# Nanobody variants against a Neisseriaceae dCMP deaminase family protein

The target is a dCMP deaminase family protein from a Neisseriaceae bacterium.

Target sequence: MEYQQKWDQRLLDMAQFVSGWSKDPSTQVGAVIVDEDNRIVSVGYNGFAKKVKDCKNRLNNRDIKYKMIVHGEINAILFANKSTKGCTLYTYPFMPCSNCAPIIINSGIKRVVSYLDNNPRWTESFKLSTEQFSEAEVELILVERKKS

Starting nanobody (both chains numbered sequentially): QVQLQESGGGLVQAGGSLRLSCAASERSSSILVTGWFRQGPGKEREFAAAIDFPFGFTYYADSVKGRFTISRDNDKNTVYLQMNSLKPDDTAVYYCAAALMFSTTLYPLAEAYDYWGQGTQVTVSS

Here is the predicted structure of the unmutated complex.
Amino acid sequence: MEYQQKWDQRLLDMAQFVSGWSKDPSTQVGAVIVDEDNRIVSVGYNGFAKKVKDCKNRLNNRDIKYKMIVHGEINAILFANKSTKGCTLYTYPFMPCSNCAPIIINSGIKRVVSYLDNNPRWTESFKLSTEQFSEAEVELILVERKKS
Amino acid sequence: QVQLQESGGGLVQAGGSLRLSCAASERSSSILVTGWFRQGPGKEREFAAAIDFPFGFTYYADSVKGRFTISRDNDKNTVYLQMNSLKPDDTAVYYCAAALMFSTTLYPLAEAYDYWGQGTQVTVSS
């Protein structure tokens, strides 16, 4: 437990670092996928699909952005050069949404680690994600950020 | 530092009901799960019920499912365990516990809980 908790914190820090690569003006999401030995399989961040223009007009239009954006955890799965079966997914700044949860389940990821987010806007989506992960026997671990 | 205070234990006849309370200190905003464990005479401590703060999911051991109900009052930092249809086998010291981590798999494990109350005795007579 202490050994894995140390690695979970390291990989959450890495997911935070990766999130800084996102061009999204409001929500920057980073994702890291590791194998059972904590070796990095893939990283991803939210953004438009490869070669799709991510100009300010589209990024600043919420209706267009939400329809065109690919979530960071989904990009991490898609960019993996090997199977994600049995892997652990780390996301920052919060857990996967209810639309991403089924994709994560079907990718074979067995464990998801993230920070708790208290924004009421996302509570229903995160509740539905938790239900799906629990039913599919995917472990979900949420930790609270330490306040400074 | 979180402090937990149980109350509501006592002596009750079989078939009766009790309501246990677990009050947390005013510094309880970091608690993500509150659980109830119990230890009967000569037995190991076992999980009874838990409730999470982020989503309000409730969890029950098979031995109490349908008879016990866990709930919370966020305004009072208090978690309740309503115990109905009590049996002599429910006789135990009941412990409140709080965890700073939420997990879909670790909630029944005592090792996942960071803070513990002193316990309250529940005795069910035949």
């Amino acid at each position: 437990m202490e050994y894995q908790q140390k690695w979970d914190q390291r990989l959450l820090d890495m997911a935070q670092f990766v999130s800084g690569w996102s061009k999204d003006p409001s929500t920057q999401v980073g994702a890291v996928i590791v194998d059972e030995d904590n070796r990095i399989v893939s990283v991803g961040y939210n953004g438009f699909a490869k070669k799709v223009k991510d100009c300010k007009n589209r990024l600043n239009n919420r209706d267009i952005k939400y329809k065109m954006i690919v979530h960071g955890e989904i990009n991490a799965i898609l960019f993996a050069n090997k199977s994600t079966k049995g892997c652990t997914l780390y996301t920052y700044p919060f857990m996967p949404c209810s639309n991403c949860a089924p994709i994560i389940i079907n990718s074979g990821i067995k464990r998801v680690v993230s920070y708790l987010d208290n924004n009421p806007r996302w509570t229903e989506s995160f509740k539905l994600s938790t239900e799906q992960f629990s039913e599919a026997e995917v472990e979900l671990i949420l930790v609270e950020r330490k306040k400074s | 530092q979180v402090q937990l205070q149980e109350s509501g234990g006592g002596l009750v006849q079989a078939g009766g009901s009790l309501r246990l309370s677990c009050a947390a200190s005013e510094r309880s905003s970091s608690i993500l799960v509150t659980g109830w464990f119990r230890q009967g005479p000569g037995k190991e401590r076992e999980f009874a019920a838990a409730i999470d703060f982020p989503f309000g999911f409730t969890y029950y051991a098979d031995s109490v499912k349908g008879r016990f109900t866990i709930s919370r009052d966020n305004d009072k930092n208090t978690v309740y365990l309503q115990m109905n249809s009590l049996k002599p086998d429910d006789t135990a010291v009941y412990y409140c516990a709080a965890a700073l981590m939420f997990s879909t798999t670790l909630y029944p494990l005592a090792e996942a809980y960071d803070y513990w109350g002193q316990g309250t005795q529940v005795t069910v007579s035949s």

All structures and binding outcomes here are computed predictions, and none has been measured.

## Pro54→Val

Pro54→Val, in the nanobody's CDR2, left the predicted likelihood of binding about the same. Proline lay against Leu116 in a target loop, and valine kept that contact, suggesting that either compact, nonpolar side chain could serve. The starting design was retained.

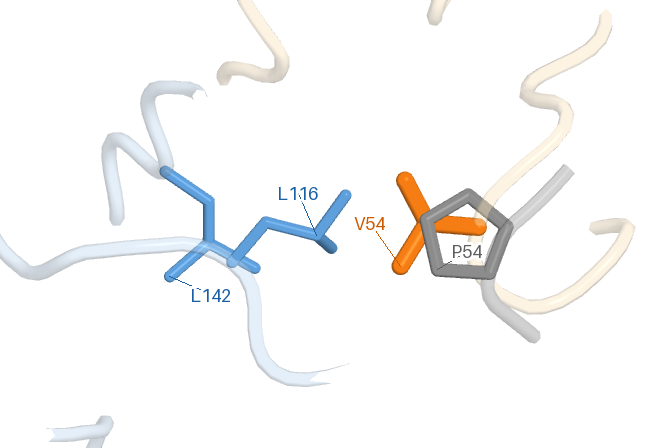
Pro54→Val near target Leu116 and Leu142, with the old side chain gray, the new one orange and target residues blue. Dashes in these pictures mark polar contacts in a single prediction; the description keeps to bonds found in a majority of the models.

## Ser28→Thr and Ile31→Val

The model rated Ser28→Thr with Ile31→Val about as likely to bind as the starting design. Neither CDR1 position made consistent contact with the target before or after these conservative mutations, and they were not kept.

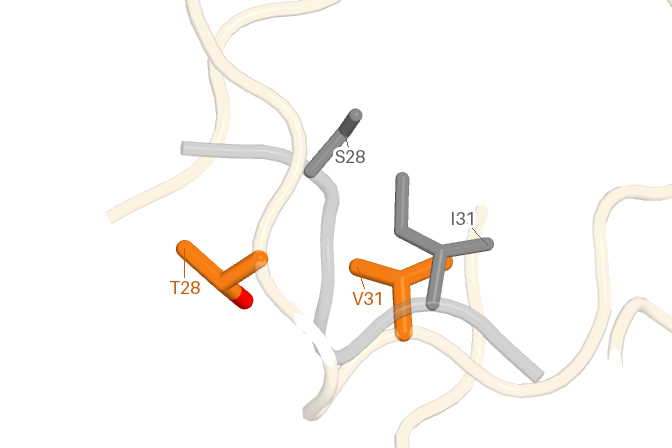
Ser28→Thr and Ile31→Val, with no target residue close enough to be drawn.

## Phe55→Glu

With Phe55→Glu in CDR2, the nanobody was far less likely to bind, by the model. The phenylalanine had nestled against target Leu142 and the helix residues Phe126, Lys127 and Thr130. The variant could not be placed reliably on the target, probably because a charged carboxylate was a poor substitute for a ring in this largely nonpolar patch. Phe55 stayed.

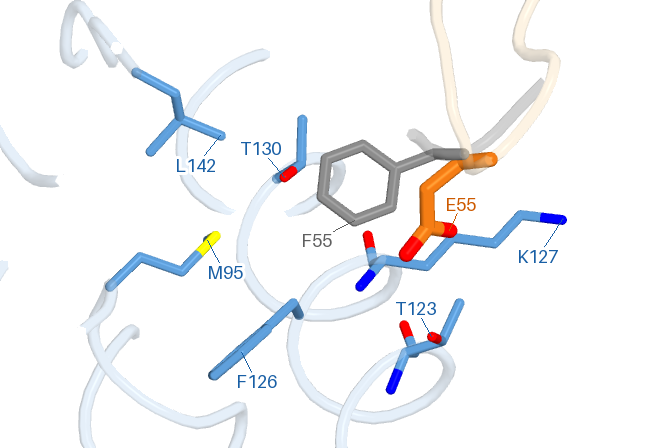
Phe55→Glu laid onto the earlier design's pose, with target Met95, Thr123, Phe126, Lys127, Thr130 and Leu142.

## Thr104→Leu and Leu106→Gly

Two CDR3 mutations, Thr104→Leu and Leu106→Gly, made binding more likely in the model. Thr104 had hydrogen-bonded to the backbone of Leu140, on a target strand. Leucine preserved the backbone pairing, added a backbone hydrogen bond to target Glu139, and settled its side chain among Thr130, Phe133, Ser134 and Leu140. Position 106 only grazed Glu139 in either form.

Nearby, binder Ser103 and Thr105 gained hydrogen bonds to Glu139 and binder Met101 reached Val143, while binder Phe102 lost contact with Thr130. Filling the hydrophobic space between the target's helix and strand was a plausible cause of the gain, although glycine may also have let the loop adjust. This variant became the best design so far.

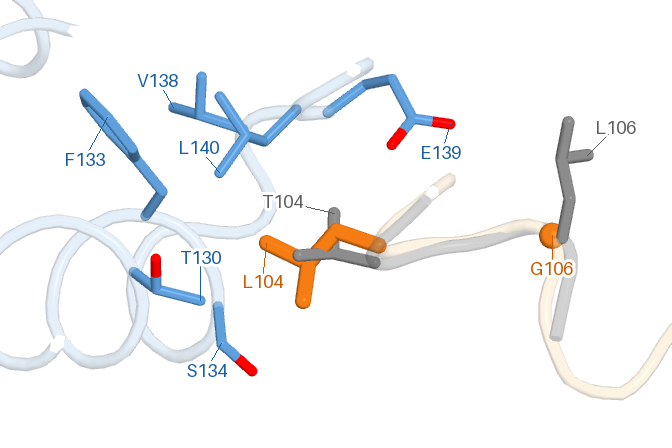
Thr104→Leu and Leu106→Gly with target Thr130, Phe133, Ser134, Val138, Glu139 and Leu140.

## Ser29→Tyr

Ser29→Tyr in CDR1 made no appreciable difference to the modelled chance of binding. Serine had only brushed target Glu144, and the larger tyrosine found no lasting partner. The mutation was dropped.

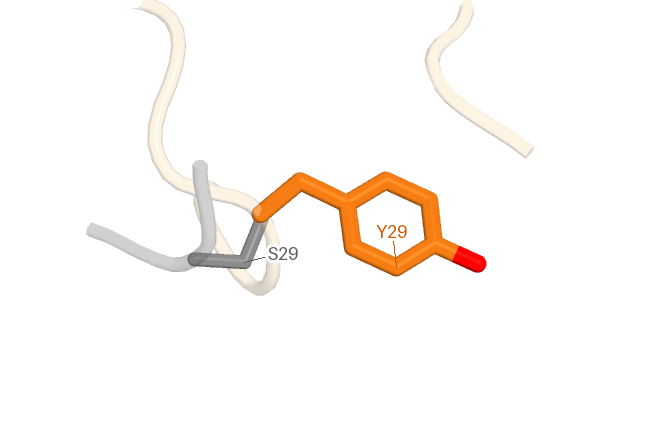
Ser29→Tyr, with no target residue near enough to be shown.

## Pro54→Gly and Phe57→Tyr

Combining Pro54→Gly with Phe57→Tyr in CDR2 gave a variant predicted to be far less likely to bind than the best design so far. Pro54 had touched target Leu116, and Phe57 had rested along the helix at Lys127, Thr130 and Glu131. The variant had no dependable binding orientation. Glycine may have loosened the loop and given up the nonpolar contact that valine had preserved, or the tyrosine hydroxyl may have fitted poorly. Neither mutation was kept.

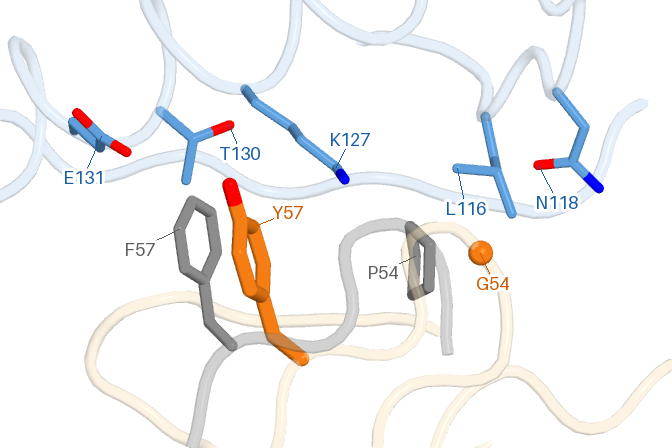
Phe57→Tyr and Pro54→Gly with target Leu116, Asn118, Lys127, Thr130 and Glu131.

## Met101→Tyr, Leu104→Thr and Thr105→Lys

Binding became less likely, by the model, when Met101→Tyr, Leu104→Thr and Thr105→Lys were made together in CDR3. Tyrosine kept methionine's contact with target Val143 but not Ile141. Threonine at 104 still hydrogen-bonded to Leu140 but gave up leucine's side-chain contacts and its bond to Glu139. Lysine traded hydrogen bonds with Glu139 for one to the backbone of Glu137, while lying against both glutamates. Binder Phe102 also lost contact with Leu140.

The loss was consistent with leucine being useful at 104, but three simultaneous mutations could not establish that. The variant was set aside.

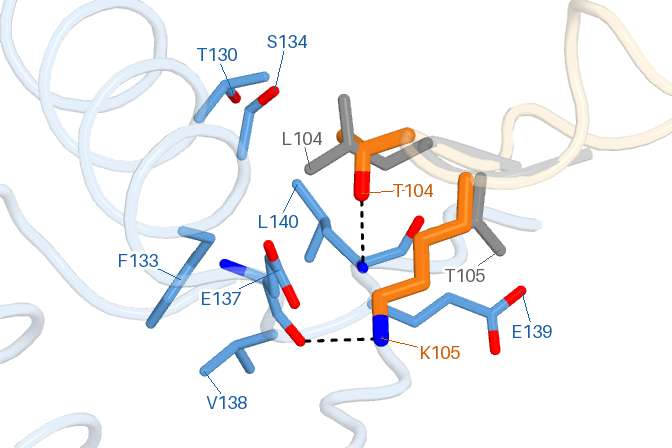
Leu104→Thr and Thr105→Lys with target Thr130, Phe133, Ser134, Glu137, Val138, Glu139 and Leu140.

## Thr105→Arg

Thr105→Arg alone made the nanobody more likely to bind, according to the model. Arginine lost threonine's side-chain hydrogen bond to target Glu139 but kept the backbone one, and it stretched across both Glu137 and Glu139. A long, positive side chain plausibly suited this acidic patch, although no salt bridge was identified. That also hinted that lysine had not been the main problem in the preceding variant. Arg105 joined the best design so far.

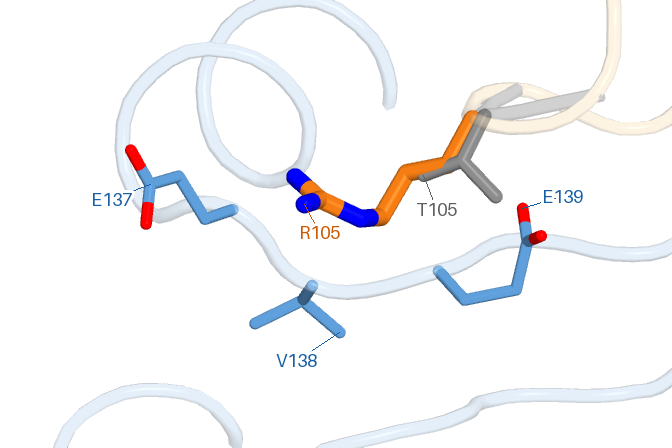
Thr105→Arg beside target Glu137, Val138 and Glu139.

## Pro54→Tyr, Phe102→Glu and Ser103→Tyr

The variant carrying Pro54→Tyr, Phe102→Glu and Ser103→Tyr was far less likely to bind in the prediction. It replaced the proline beside target Leu116, the ring lying against Leu140 and Leu142, and the serine bonded to Glu139. No trustworthy complex emerged. Placing a charge against the leucines could have been costly, as could either bulky tyrosine. All three mutations were discarded.

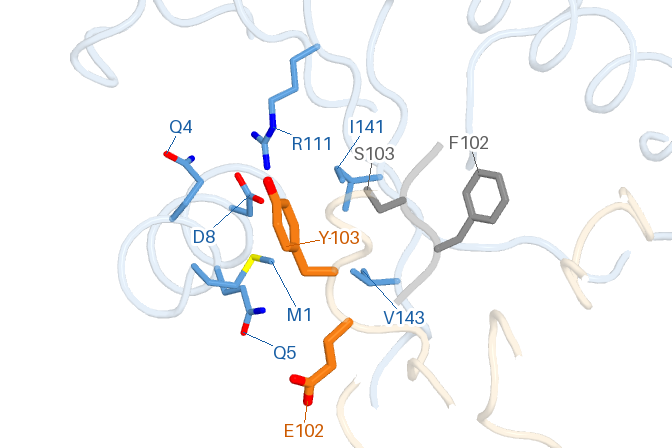
Ser103→Tyr and Phe102→Glu laid onto the earlier design's pose, with target Met1, Gln4, Gln5, Asp8, Arg111, Ile141 and Val143.

## Pro54→Val, Ser103→Tyr and Leu104→Val

Pro54→Val, Ser103→Tyr and Leu104→Val together sharply lowered the modelled likelihood of binding. The variant's position on the target was uncertain, so its contacts could not be read. Since Val54 had been tolerated alone, the CDR3 mutations were the likelier causes. Tyrosine may not have fitted where serine bonded to target Glu139, and valine may have been too short to reach Phe133 as leucine had. The best design so far was unchanged.

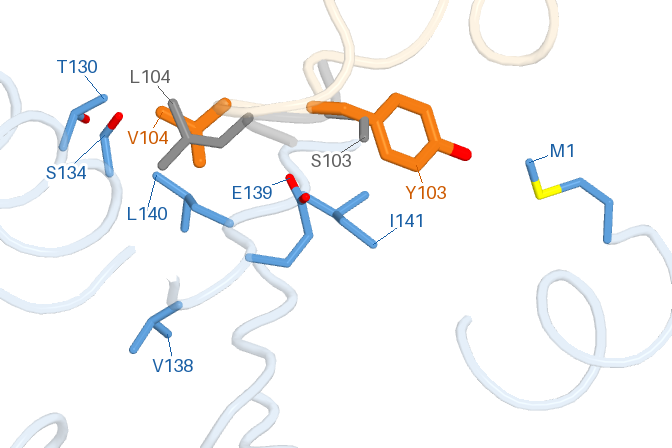
Leu104→Val and Ser103→Tyr with target Met1, Thr130, Ser134, Val138, Glu139, Leu140 and Ile141.

## Phe57→Gln and Ser103→Leu

By the model, Phe57→Gln with Ser103→Leu was far less likely to bind. Glutamine did not maintain the ring's contacts with the target helix, and leucine exchanged serine's hydrogen bond to Glu139 for contact with Ile141. Binder Leu104 and Arg105 lost their backbone bonds to Glu139, and Phe102 slipped off Leu140, although Met101 picked up target Gln5. Both CDR2's hold on the helix and CDR3's fit along the strand appeared to suffer, and neither mutation was carried forward.

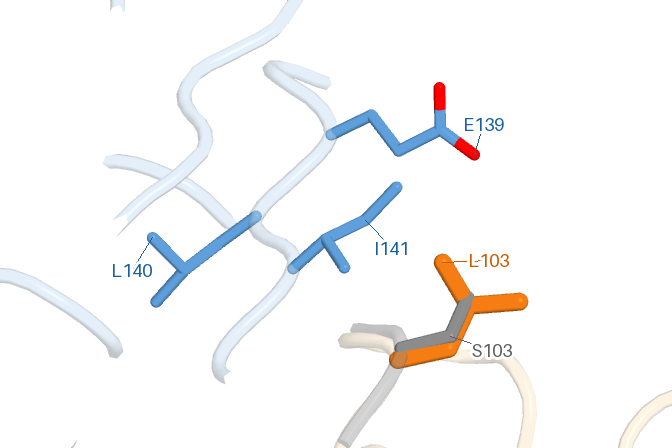
Ser103→Leu with target Glu139, Leu140 and Ile141.

## Glu111→Lys

Reversing a CDR3 charge with Glu111→Lys left the nanobody about as likely to bind, by the model. Glutamate had lain against the target's N-terminal Met1, which lysine only skimmed. That peripheral contact seemed to matter little, and the variant was not adopted.

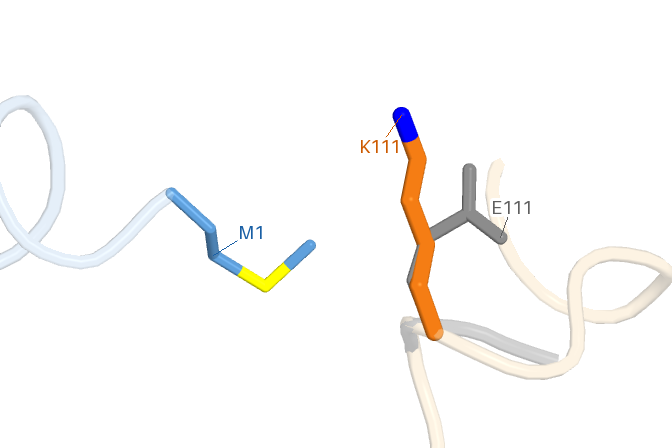
Glu111→Lys near target Met1.

## Met101→Ile, Glu111→Lys and Ala112→Thr

The model judged a variant with Met101→Ile, Glu111→Lys and Ala112→Thr more likely to bind. Isoleucine kept the contact with target Val143 and exchanged Ile141 for Gln5 on the N-terminal helix. Lys111 and Thr112 met Met1 only marginally, as Ala112 had. With Lys111 neutral by itself, a better fit of the branched, less flexible isoleucine was a reasonable explanation, though it was never tested alone. All three mutations entered the best design so far.

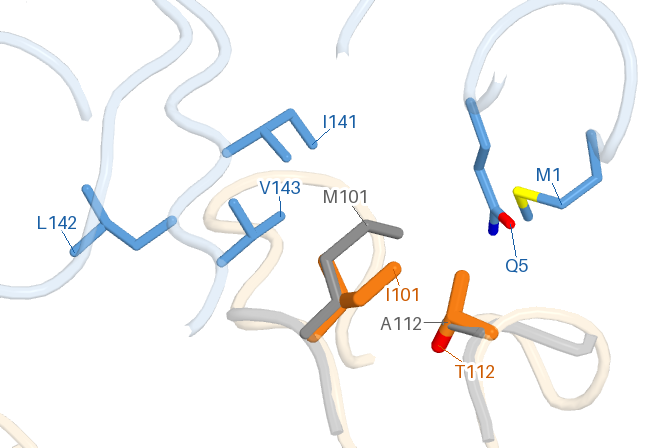
Met101→Ile and Ala112→Thr with target Met1, Gln5, Ile141, Leu142 and Val143.

## Phe102→Asn and Arg105→Leu

Phe102→Asn paired with Arg105→Leu made predicted binding far less likely. Phenylalanine had covered target Leu140 and Leu142, while arginine had run along Glu137, Val138 and Glu139. The model found no convincing arrangement for the variant. A polar group facing leucines and a hydrophobic one facing glutamates could each have been a mismatch, and both were rejected.

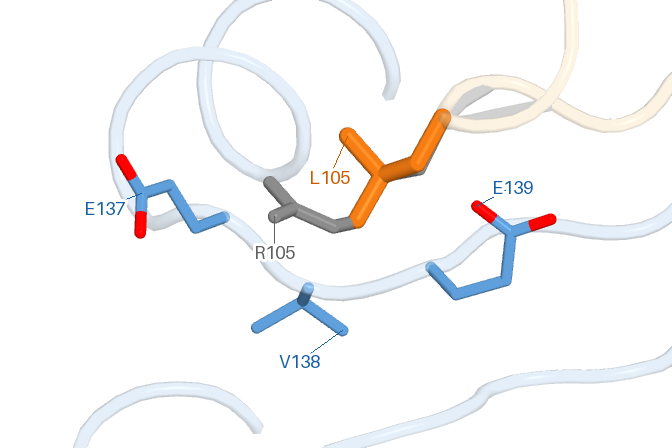
Arg105→Leu with target Glu137, Val138 and Glu139.

## Phe102→Val

With Phe102→Val alone, the nanobody was less likely to bind in the model. Valine retained the backbone hydrogen bond and side-chain contact with target Leu142 but did not reach Leu140. Binder Phe55 also lost Thr130, and Ile101 lost Gln5. Nonpolar character alone was apparently insufficient, and the ring's size may have helped seat both loops. Phe102 was retained.

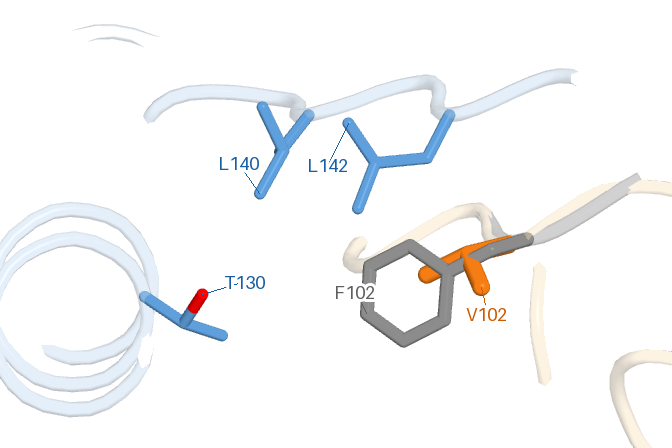
Phe102→Val with target Thr130, Leu140 and Leu142.

## The final design

The best design overall carried Met101→Ile, Thr104→Leu, Thr105→Arg, Leu106→Gly, Glu111→Lys and Ala112→Thr, all in CDR3. By the model it was far more likely to bind than the starting nanobody, and its interface was predicted with confidence.

Final sequence: QVQLQESGGGLVQAGGSLRLSCAASERSSSILVTGWFRQGPGKEREFAAAIDFPFGFTYYADSVKGRFTISRDNDKNTVYLQMNSLKPDDTAVYYCAAALIFSLRGYPLAKTYDYWGQGTQVTVSS

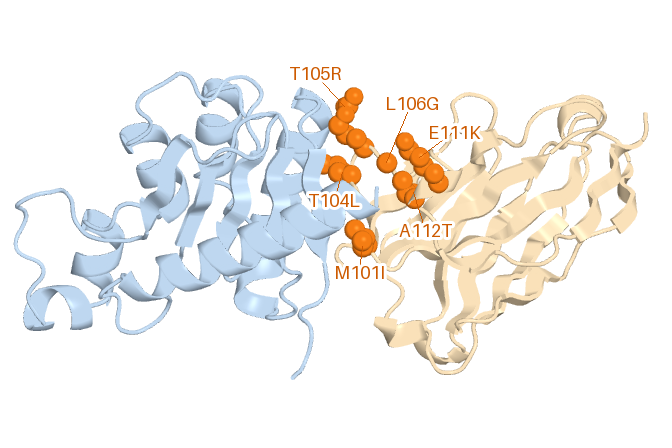
The final complex, with the target pale blue, the nanobody pale orange and side chains that differ from the start as orange spheres.

## What the target wants from a binder

The predictions favored a CDR3 that paired its backbone with the target strand at Glu139, Leu140 and Leu142, while hydrophobic side chains covered that strand and the neighboring helix. Single mutations gave the clearest support to phenylalanine at binder positions 55 and 102, and to arginine at 105 beside the target's Glu137 and Glu139.

Combined mutations pointed, less firmly, to leucine at binder position 104 reaching target Phe133, isoleucine at 101 against Val143, phenylalanine at 57 along the helix, and a small hydrogen-bonding serine at 103. Proline or valine served at 54, and the mutations tried at 28, 29, 31 and 111 made little difference.

The predictions argued against a negative charge at 55 and a smaller side chain at 102. Polar replacements at 57 or 102, bulky residues at 103, shorter ones at 104, leucine at 105 and glycine or tyrosine at 54 also warranted caution, though each was introduced only alongside other mutations.